# Side-chain chemistry at a nanobody interface with a sporulation domain

## The binding site

A surface built largely from β-strands poses a mixed chemical problem, because backbone groups, charges and nonpolar side chains lie close together and each calls for a different partner. The target here is a sporulation domain protein from an unclassified Thiocapsa, and the binder is a 125-residue nanobody. All structures and binding outcomes below come from computation, and none has been measured.

Target sequence: MPTSTTGKGFAVQVGSFKRAADAERLKAELALLGISSRVEVATVPGGDTYHRVRTGPYADKAAVEKVRALLKRNGKDAMTIPIK

Starting nanobody: QVQLVESGGGSVQAGGSLRLSCVASGDTISTYNIGWFRQAPGKEREGVAALRKRDGRTYYADSVKGRFTVSLDNAKNTVYLQMNSLKPEDTALYYCAATQSRYSPWGDPSQYEYWGQGTQVTVSA

The two are predicted to dock like this:
């Protein structure tokens, strides 16, 4: 029986940027496509920060593939993030 | 989610060699694009080498081409960075990073999701 470690679903990361303004621009572009998103600030070892534009959560991979297909049609690559 | 731990750093005289290891746990390292980055005090983090998962293609910064080699050992779930002919300019904290992005631009640290804590390399004249 699989554990439920991914039972909280998936997020989709549409971009990651050094500058906050670039992340906000992408968030606005996604809103025009009808996609609600958020900017999450990540600090990596060494102290650098990145502004990551994420949408979701989505319940399963099928829901993720629908949003990724919409993103791809609009020229946006996206990465799937399992939510713990 | 993958966790990454670097090792193999240390102090060496110029002209020497070191091999860094990036051991993955929690997931299979070969399903990720792997990048080696370094950061010297007061400088921005820079890409050193990368391994693309799809075809195994490798990438290197001009400053390390011919001296550094990245490789994968699937059995040990480990990526290596072999560093030969080391120079004082190679002194830095070296990081291993991973991403599952399909179109991972090499050398851009913002595109990497998972990071190790770093291993120090010090090269003395």
């Amino acid at each position: 029986m699989p554990t439920s470690t991914t039972g909280k679903g998936f997020a989709v990361q549409v971009g990651s940027f050094k500058r906050a303004a670039d992340a906000e621009r992408l968030k606005a572009e996604l809103a025009l496509l009808g996609i609600s998103s958020r900017v999450e600030v990540a600090t990596v070892p060494g102290g650098d920060t990145y502004h990551r534009v994420r949408t979701g959560p989505y319940a399963d991979k099928a829901a993720v593939e629908k949003v990724r297909a919409l993103l791809k049609r609009n020229g946006k690559d996206a990465m799937t993030i399992p939510i713990k | 989610q993958v966790q990454l731990v670097e090792s193999g750093g240390g102090s060496v005289q110029a002209g020497g060699s070191l091999r860094l290891s990036c051991v993955a746990s929690g997931d299979t390292i070969s399903t990720y694009n792997i990048g080696w980055f370094r950061q010297a005090p007061g400088k921005e983090r820079e890409g050193v080498a990368a391994l693309r998962k799809r075809d195994g293609r490798t990438y290197y910064a001009d400053s390390v081409k011919g001296r550094f080699t990245v490789s994968l050992d699937n059995a040990k779930n480990t990526v290596y960075l072999q560093m030969n002919s080391l120079k004082p300019e190679d002194t830095a904290l070296y990081y291993c990073a991973a991403t599952q992005s399909r179109y991972s631009p090499w050398g851009d640290p913002s595109q990497y999701e998972y990071w190790g804590q770093g291993t120090q390399v010090t090269v003395s004249a």

Residues are numbered sequentially along each chain, without an antibody numbering scheme. The nanobody's CDR3 loop initially runs from the target's Asp77 to its Ser16, Tyr50, Arg52 and Arg54, while framework residues meet the target's Lys18, Val44, Pro45 and Asp48. Every change is made in the binder, and each mutant is compared with the parent sequence, meaning the best design so far.

## The CDR3 contact surface

Introducing Asn33 to Thr, Pro109 to Ser and Glu113 to Phe leaves predicted affinity about the same. Ser109 hydrogen-bonds to the target's Tyr50, where proline only packed. Phe113 gives up salt bridges to the target's Arg52 and Arg54 but lies against both, along with Met79 and Ile81, so packing may offset the lost charge pairing. Position 33 makes no lasting contact, and the parent is kept.

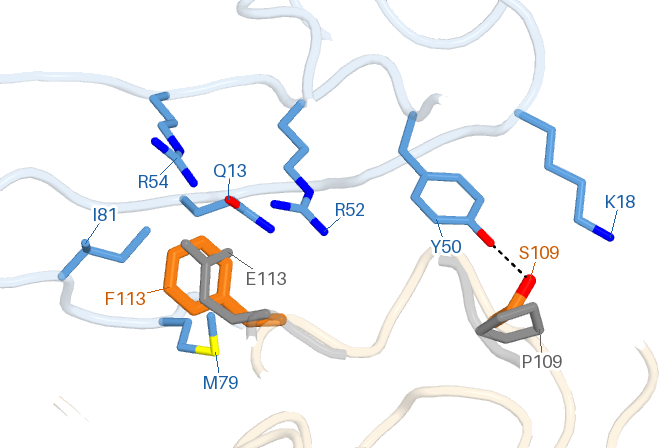
Glu113 to Phe and Pro109 to Ser near the target's Tyr50, Arg52, Arg54 and Met79, with old side chains gray, new ones orange and target residues blue. Each close-up shows one of several predicted models, with close polar atoms joined by dashes; the description keeps to bonds found in a majority of the models.

The mutant carrying Arg102 to Asn, Tyr103 to Lys and Tyr112 to Ser is predicted to bind far worse than the parent. Removing Arg102 should ease repulsion from the target's Arg68 and Lys72, but the mutant also replaces Tyr103, which rested on the target's Asp77, and Tyr112, whose backbone bonded to Arg52. No reliable pose emerges, so the cause is unresolved.

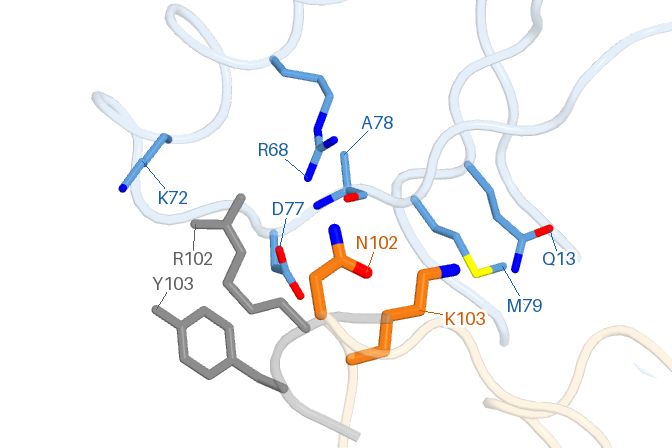
Arg102 to Asn and Tyr103 to Lys, laid onto the parent's pose near the target's Arg68, Lys72 and Asp77.

Together, Ser101 to Thr, Ser110 to Trp and Tyr112 to Trp are neutral for predicted binding, and none is adopted. Thr101 keeps the hydrogen bond to the target's Asp77 and reaches Met79. Trp110 spreads across the target's Ser16, Phe17, Lys18 and Tyr50, but the bonds from the binder's Ser110 hydroxyl and Gln111 to the Ser16 backbone disappear. Trp112 preserves the backbone bond to the target's Arg52.

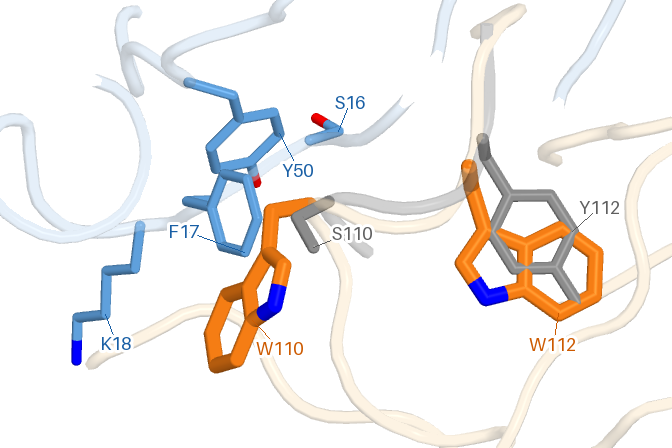
Ser110 to Trp and Tyr112 to Trp, with the target's Ser16, Phe17, Lys18 and Tyr50.

With Thr31 to Lys, Ser101 to Met and Pro109 to Ser introduced, predicted affinity rises sharply, and this mutant becomes the parent. Met101 trades a hydrogen bond to the target's Asp77 for packing along Asp77, Ala78 and Met79, a stretch that plausibly suits a flexible, nonpolar chain. Ser109 again bonds to the target's Tyr50, while Lys31 has no stable partner. Ser109 also appeared in a neutral mutant, which points toward Met101 without isolating it.

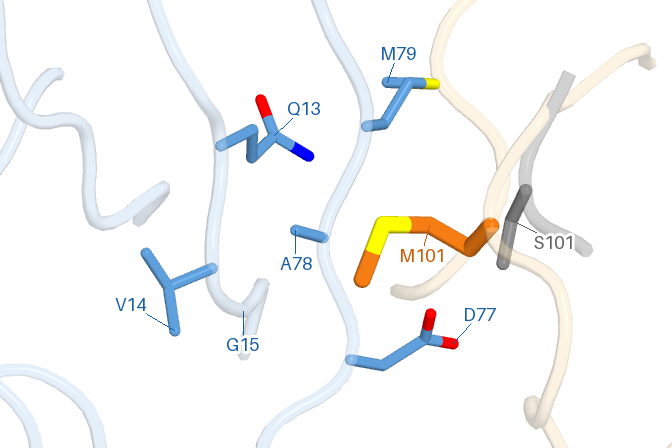
Ser101 to Met beside the target's Asp77, Ala78 and Met79.

## The strands around the target's Ser16 and Arg52

The combination of Arg102 to Ser, Ser110 to Trp and Glu113 to Asp is unfavorable for predicted binding. The shorter Asp113 keeps the salt bridge to the target's Arg52 and bonds to Gln13, but loses Arg54. Trp110 again sacrifices the hydroxyl bond to the target's Ser16. Ser102 adds a hydrogen bond to the target's Asp77, yet the binder's Tyr103 loses its hold there, which may outweigh the gain.

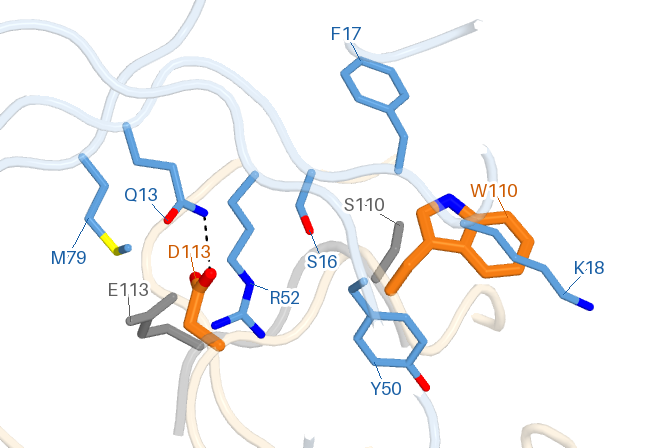
Ser110 to Trp and Glu113 to Asp, with the target's Gln13, Ser16, Tyr50 and Arg52.

The computed verdict on Met101 to Leu, Ser104 to Phe and Glu113 to Leu is essentially unchanged binding, so the parent stays. Leu101 covers the target's Ala78 and Met79 but no longer Asp77, and Phe104 finds no steady partner. Leu113 retains only the packing on the target's Met79, suggesting that the salt bridges are dispensable.

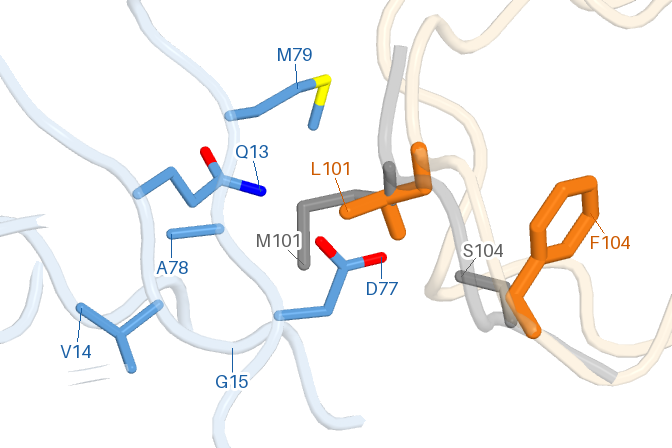
Met101 to Leu and Ser104 to Phe, with the target's Asp77, Ala78 and Met79.

Introducing Tyr103 to Phe, Ser104 to Asn and Tyr112 to Asp greatly lowers predicted affinity. In the parent, Tyr103 packs against the target's Asp77 and bonds to it through the backbone, Ser104 grazes it, and the Tyr112 backbone bonds to the target's Arg52. Without a dependable pose, losing the hydroxyl at 103 cannot be separated from losing the ring at 112.

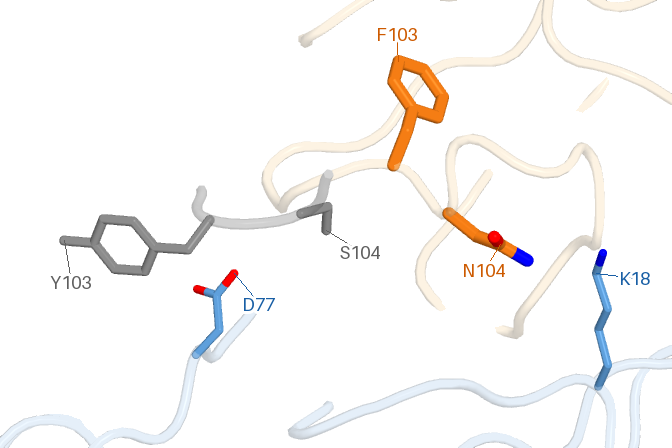
Tyr103 to Phe and Ser104 to Asn, laid onto the parent's pose with the target's Lys18 and Asp77.

A binder bearing Tyr103 to Arg, Ser109 to Tyr and Ser110 to Thr falls far below the parent in modelled binding. Thr110 preserves serine's hydrogen bonding, but Arg103 loses the packing against the target's Asp77. Tyr109 abandons the bond to the target's Tyr50 and lies against Lys18, Val44 and Asp48. Its bulk may explain why the binder's Arg45 loses its salt bridge to that aspartate.

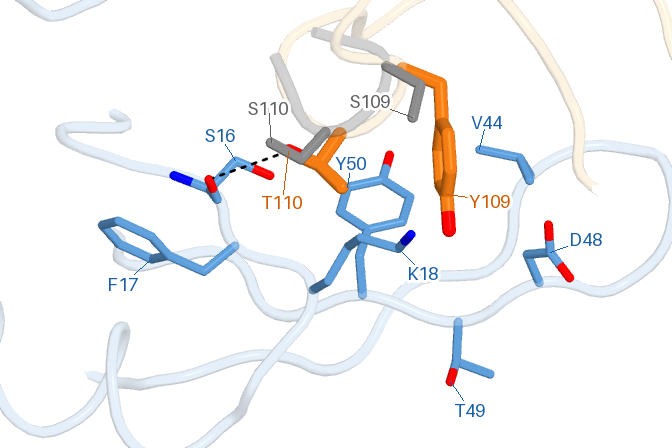
Ser109 to Tyr and Ser110 to Thr among the target's Ser16, Lys18, Val44, Asp48 and Tyr50.

Ser104 to Phe, Ser110 to Val and Glu113 to Leu together count as a gain in predicted binding, and all are carried forward. Val110 replaces a hydroxyl bond with packing on the target's Ser16 and Lys18. Leu113 exchanges its salt bridges for nonpolar contact that extends from the target's Met79 to Ile81. Phe104, again without a partner, and Leu113 were both in an earlier neutral mutant, so the difference presumably lies in Val110, the retained Met101, or both.

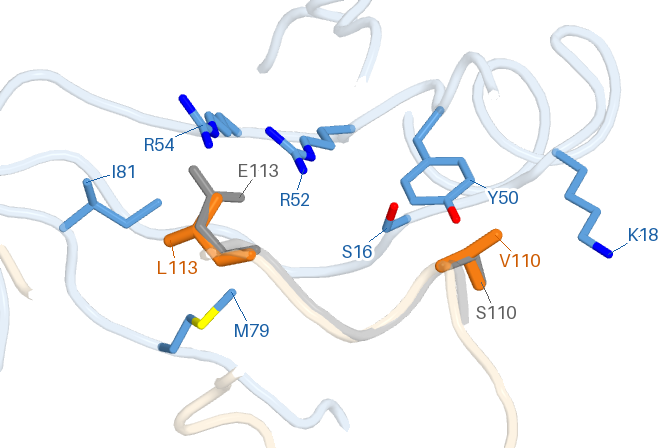
Ser110 to Val and Glu113 to Leu, with the target's Ser16, Lys18, Tyr50, Met79 and Ile81.

## CDR3 between the target's Asp77 and Tyr50

With Met101 to Pro, Ser109 to Gly and Val110 to Phe in place, predicted affinity falls steeply and no trustworthy pose is found. Proline cannot reach along the target's Asp77 to Met79 stretch as methionine does, glycine has no hydroxyl for Tyr50, and phenylalanine adds bulk beside Ser16. Any of these could contribute.

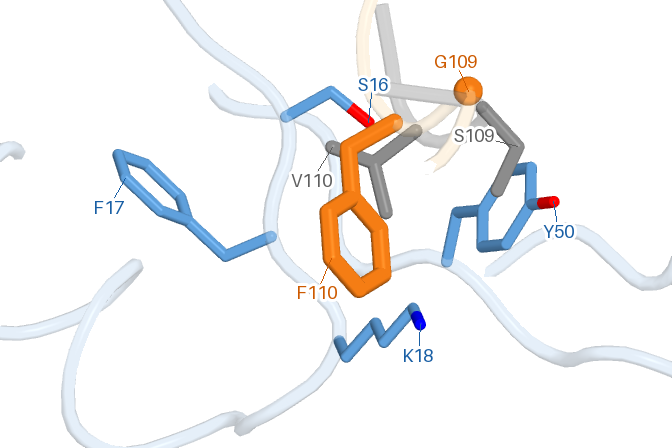
Ser109 to Gly and Val110 to Phe, laid onto the parent's pose near the target's Ser16, Phe17 and Tyr50.

The set of Arg102 to Lys, Tyr103 to Asp and Val110 to Leu is strongly unfavorable in the prediction. Leu110 keeps valine's contacts and adds the target's Phe17. However, both 102 and 103 lose their backbone bonds to the target's Asp77, and Asp103 places a negative charge beside it. Repulsion probably helps to loosen this end of the loop.

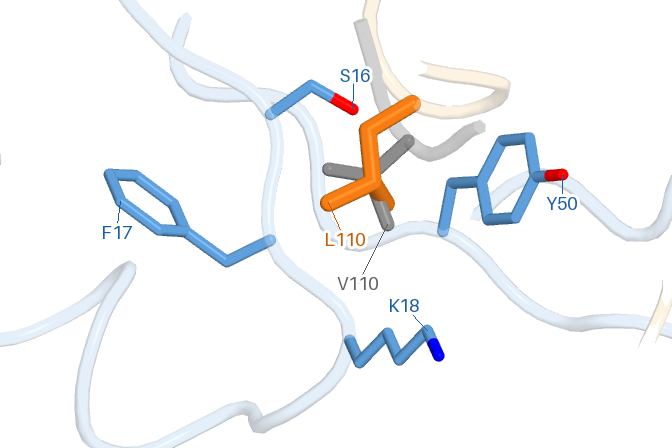
Val110 to Leu against the target's Ser16, Phe17, Lys18 and Tyr50.

For Met101 to Ile, Arg102 to His and Leu113 to Pro, the predicted result is much weaker binding. Ile101 and His102 keep their predecessors' contacts, while Pro113 loses the target's Ile81 and the binder's Gln100 leaves the target's Met79. These modest differences do not explain so large a drop, although proline may strain the backbone.

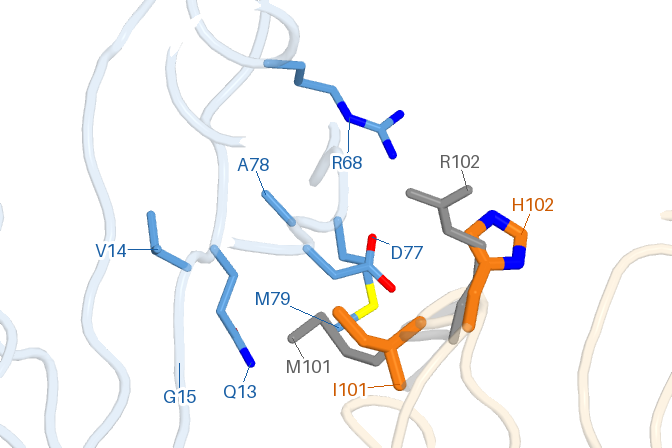
Met101 to Ile and Arg102 to His near the target's Arg68, Asp77, Ala78 and Met79.

Introducing Tyr103 to Leu, Ser109 to Trp and Gln111 to Glu sharply reduces computed affinity. Leu103 loses hold of the target's Asp77. Trp109 packs against the target's Lys18, Val44, Asp48 and Tyr50 at the expense of serine's hydrogen bond, and Glu111, like glutamine, only brushes Ser16. The added packing apparently fails to compensate.

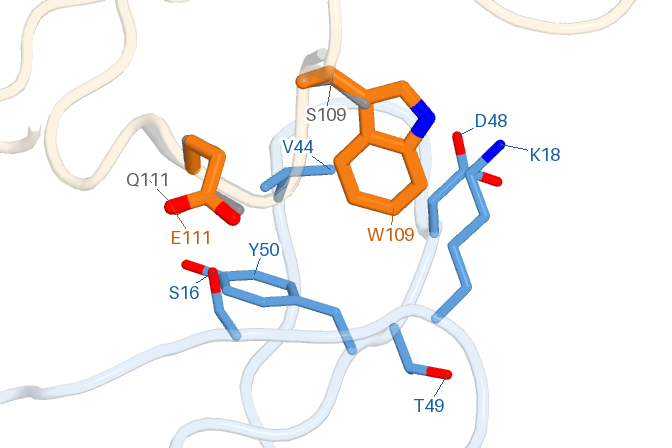
Ser109 to Trp and Gln111 to Glu, with the target's Ser16, Lys18, Val44, Asp48 and Tyr50.

The mutant with Tyr103 to Phe, Ser109 to Arg and Tyr112 to Lys is expected to bind far less well than the parent, and has no credible pose. It alters the residues facing the target's Asp77 and Tyr50, and puts lysine where tyrosine grazed the target's Arg52. Charge repulsion is possible there but cannot be confirmed.

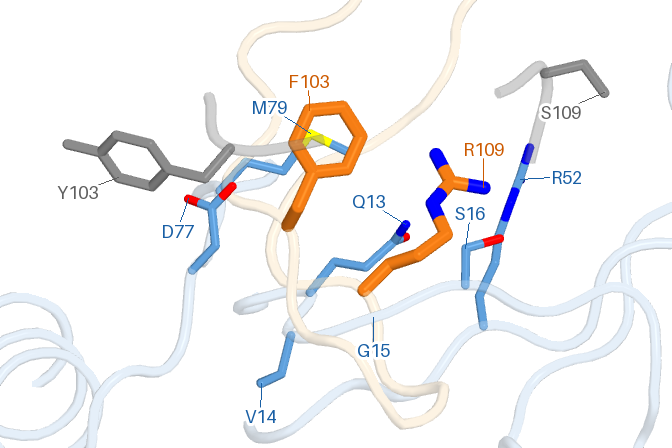
Tyr103 to Phe and Ser109 to Arg, laid onto the parent's pose with the target's Ser16, Arg52 and Asp77.

## The surface around the target's Met79

Tyr103 to Gln, Gly107 to Ser and Leu113 to Phe amount to a large loss in predicted binding. Gln103 keeps the backbone bond to the target's Asp77 without the ring's packing, and position 107 stays out of contact. Phe113 adds contact with the target's Arg52 and Arg54. Since it was tolerated in an earlier mutant, the lost tyrosine or an altered loop shape at 107 is the likelier cause.

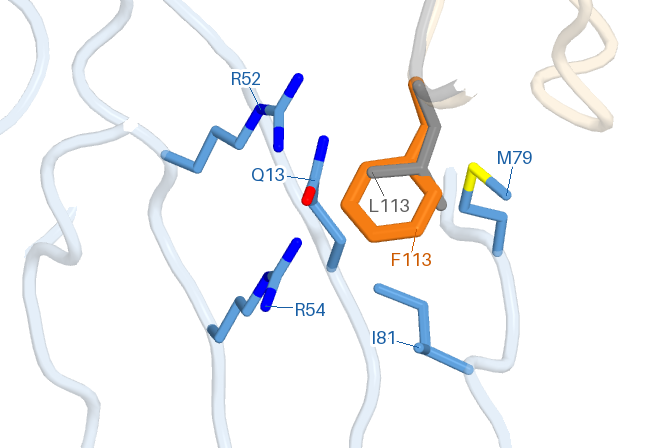
Leu113 to Phe among the target's Arg52, Arg54, Met79 and Ile81.

With Ile29 to Val, Val110 to Ser and Leu113 to Val introduced, predicted affinity rises, giving a new parent. The restored Ser110 hydroxyl bonds to the backbone of the target's Ser16, and the binder's Gln111 and Tyr112 regain their bonds to the target's Ser16 and Arg52. Val113 keeps the target's Met79 but releases Ile81, while position 29 remains uninvolved. Compact side chains may, in this combination, let the loop settle against the strands.

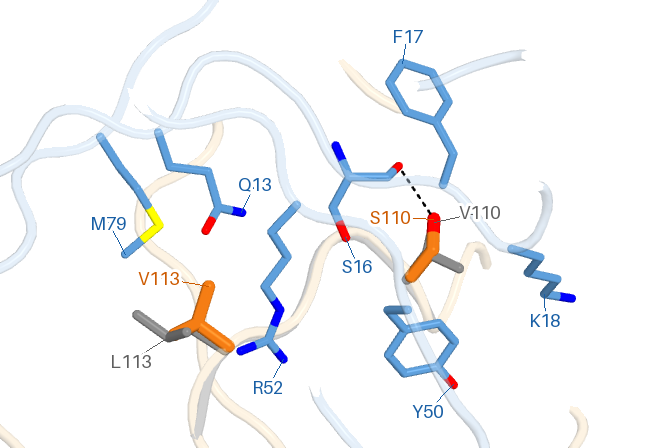
Val110 to Ser and Leu113 to Val, with the target's Ser16, Tyr50, Arg52 and Met79.

The combination of Met101 to Leu, Tyr103 to Gly and Ser109 to Tyr is highly unfavorable for modelled binding, with no convincing pose. Leu101 was tolerated before, so suspicion falls on removing the ring beside the target's Asp77 and replacing the small partner of its Tyr50.

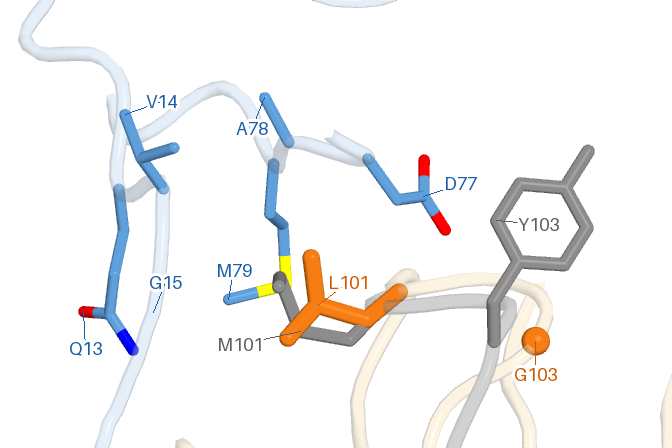
Met101 to Leu and Tyr103 to Gly, with the target's Asp77, Ala78 and Met79.

The verdict on Lys31 to Arg, Met101 to Phe and Arg102 to Ser is reduced predicted binding, and the parent stands. Phe101 keeps methionine's contacts and also reaches the target's Gln13 and Val14. Ser102 retains the backbone bond to the target's Asp77 and removes a like charge near Arg68, while position 31 stays clear of the target. These seemingly helpful contacts leave the decline unexplained.

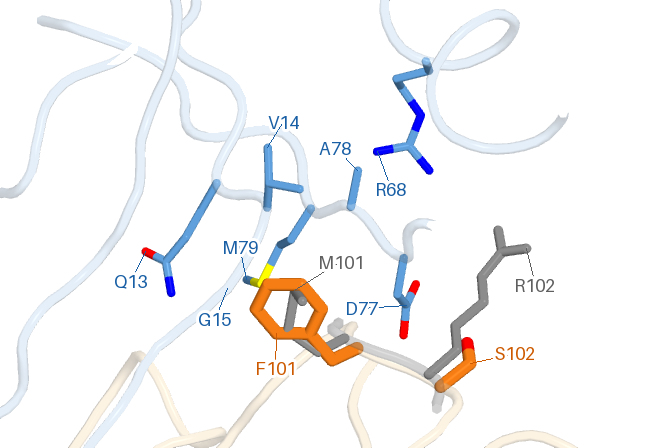
Met101 to Phe and Arg102 to Ser, with the target's Gln13, Val14, Arg68, Asp77 and Met79.

## What the target asks of a binder

The best design combines Ile29 to Val, Thr31 to Lys, Ser101 to Met, Ser104 to Phe, Pro109 to Ser and Glu113 to Val. It has a confidently modelled interface and is predicted to bind far better than the starting nanobody.

Final sequence: QVQLVESGGGSVQAGGSLRLSCVASGDTVSKYNIGWFRQAPGKEREGVAALRKRDGRTYYADSVKGRFTVSLDNAKNTVYLQMNSLKPEDTALYYCAATQMRYFPWGDSSQYVYWGQGTQVTVSA

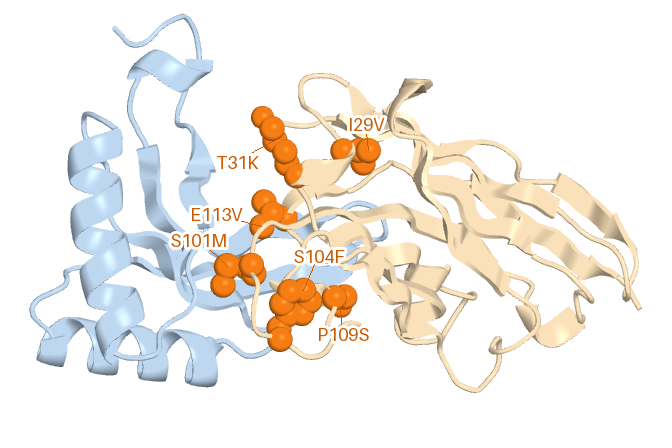
The final complex, with the target pale blue, the binder pale orange and side chains that differ from the start as orange spheres.

At the target's Asp77 to Met79 stretch, the predictions favor a flexible, nonpolar Met101 followed by Arg102 and Tyr103, whose backbones bond to Asp77. Every mutant replacing Tyr103 fares far worse, and none replacing Arg102 matches its parent despite the nearby positive charge, although other changes always accompany these.

Along the strands, they favor a small Ser109 bonding to the target's Tyr50, serine or valine at 110 beside the target's Ser16, and an aromatic residue at 112. Position 113 does well with valine or leucine against the target's Met79 and appears not to need salt bridges. The unchanged framework residues Arg45, Tyr95, Trp115 and Gln117 complete the interface around the target's Val44, Pro45 and Asp48.

The predictions argue against bulk at 109, proline at 101 or 113, and above all the loss of Tyr103, whether or not the replacement is an acid that would repel the target's Asp77.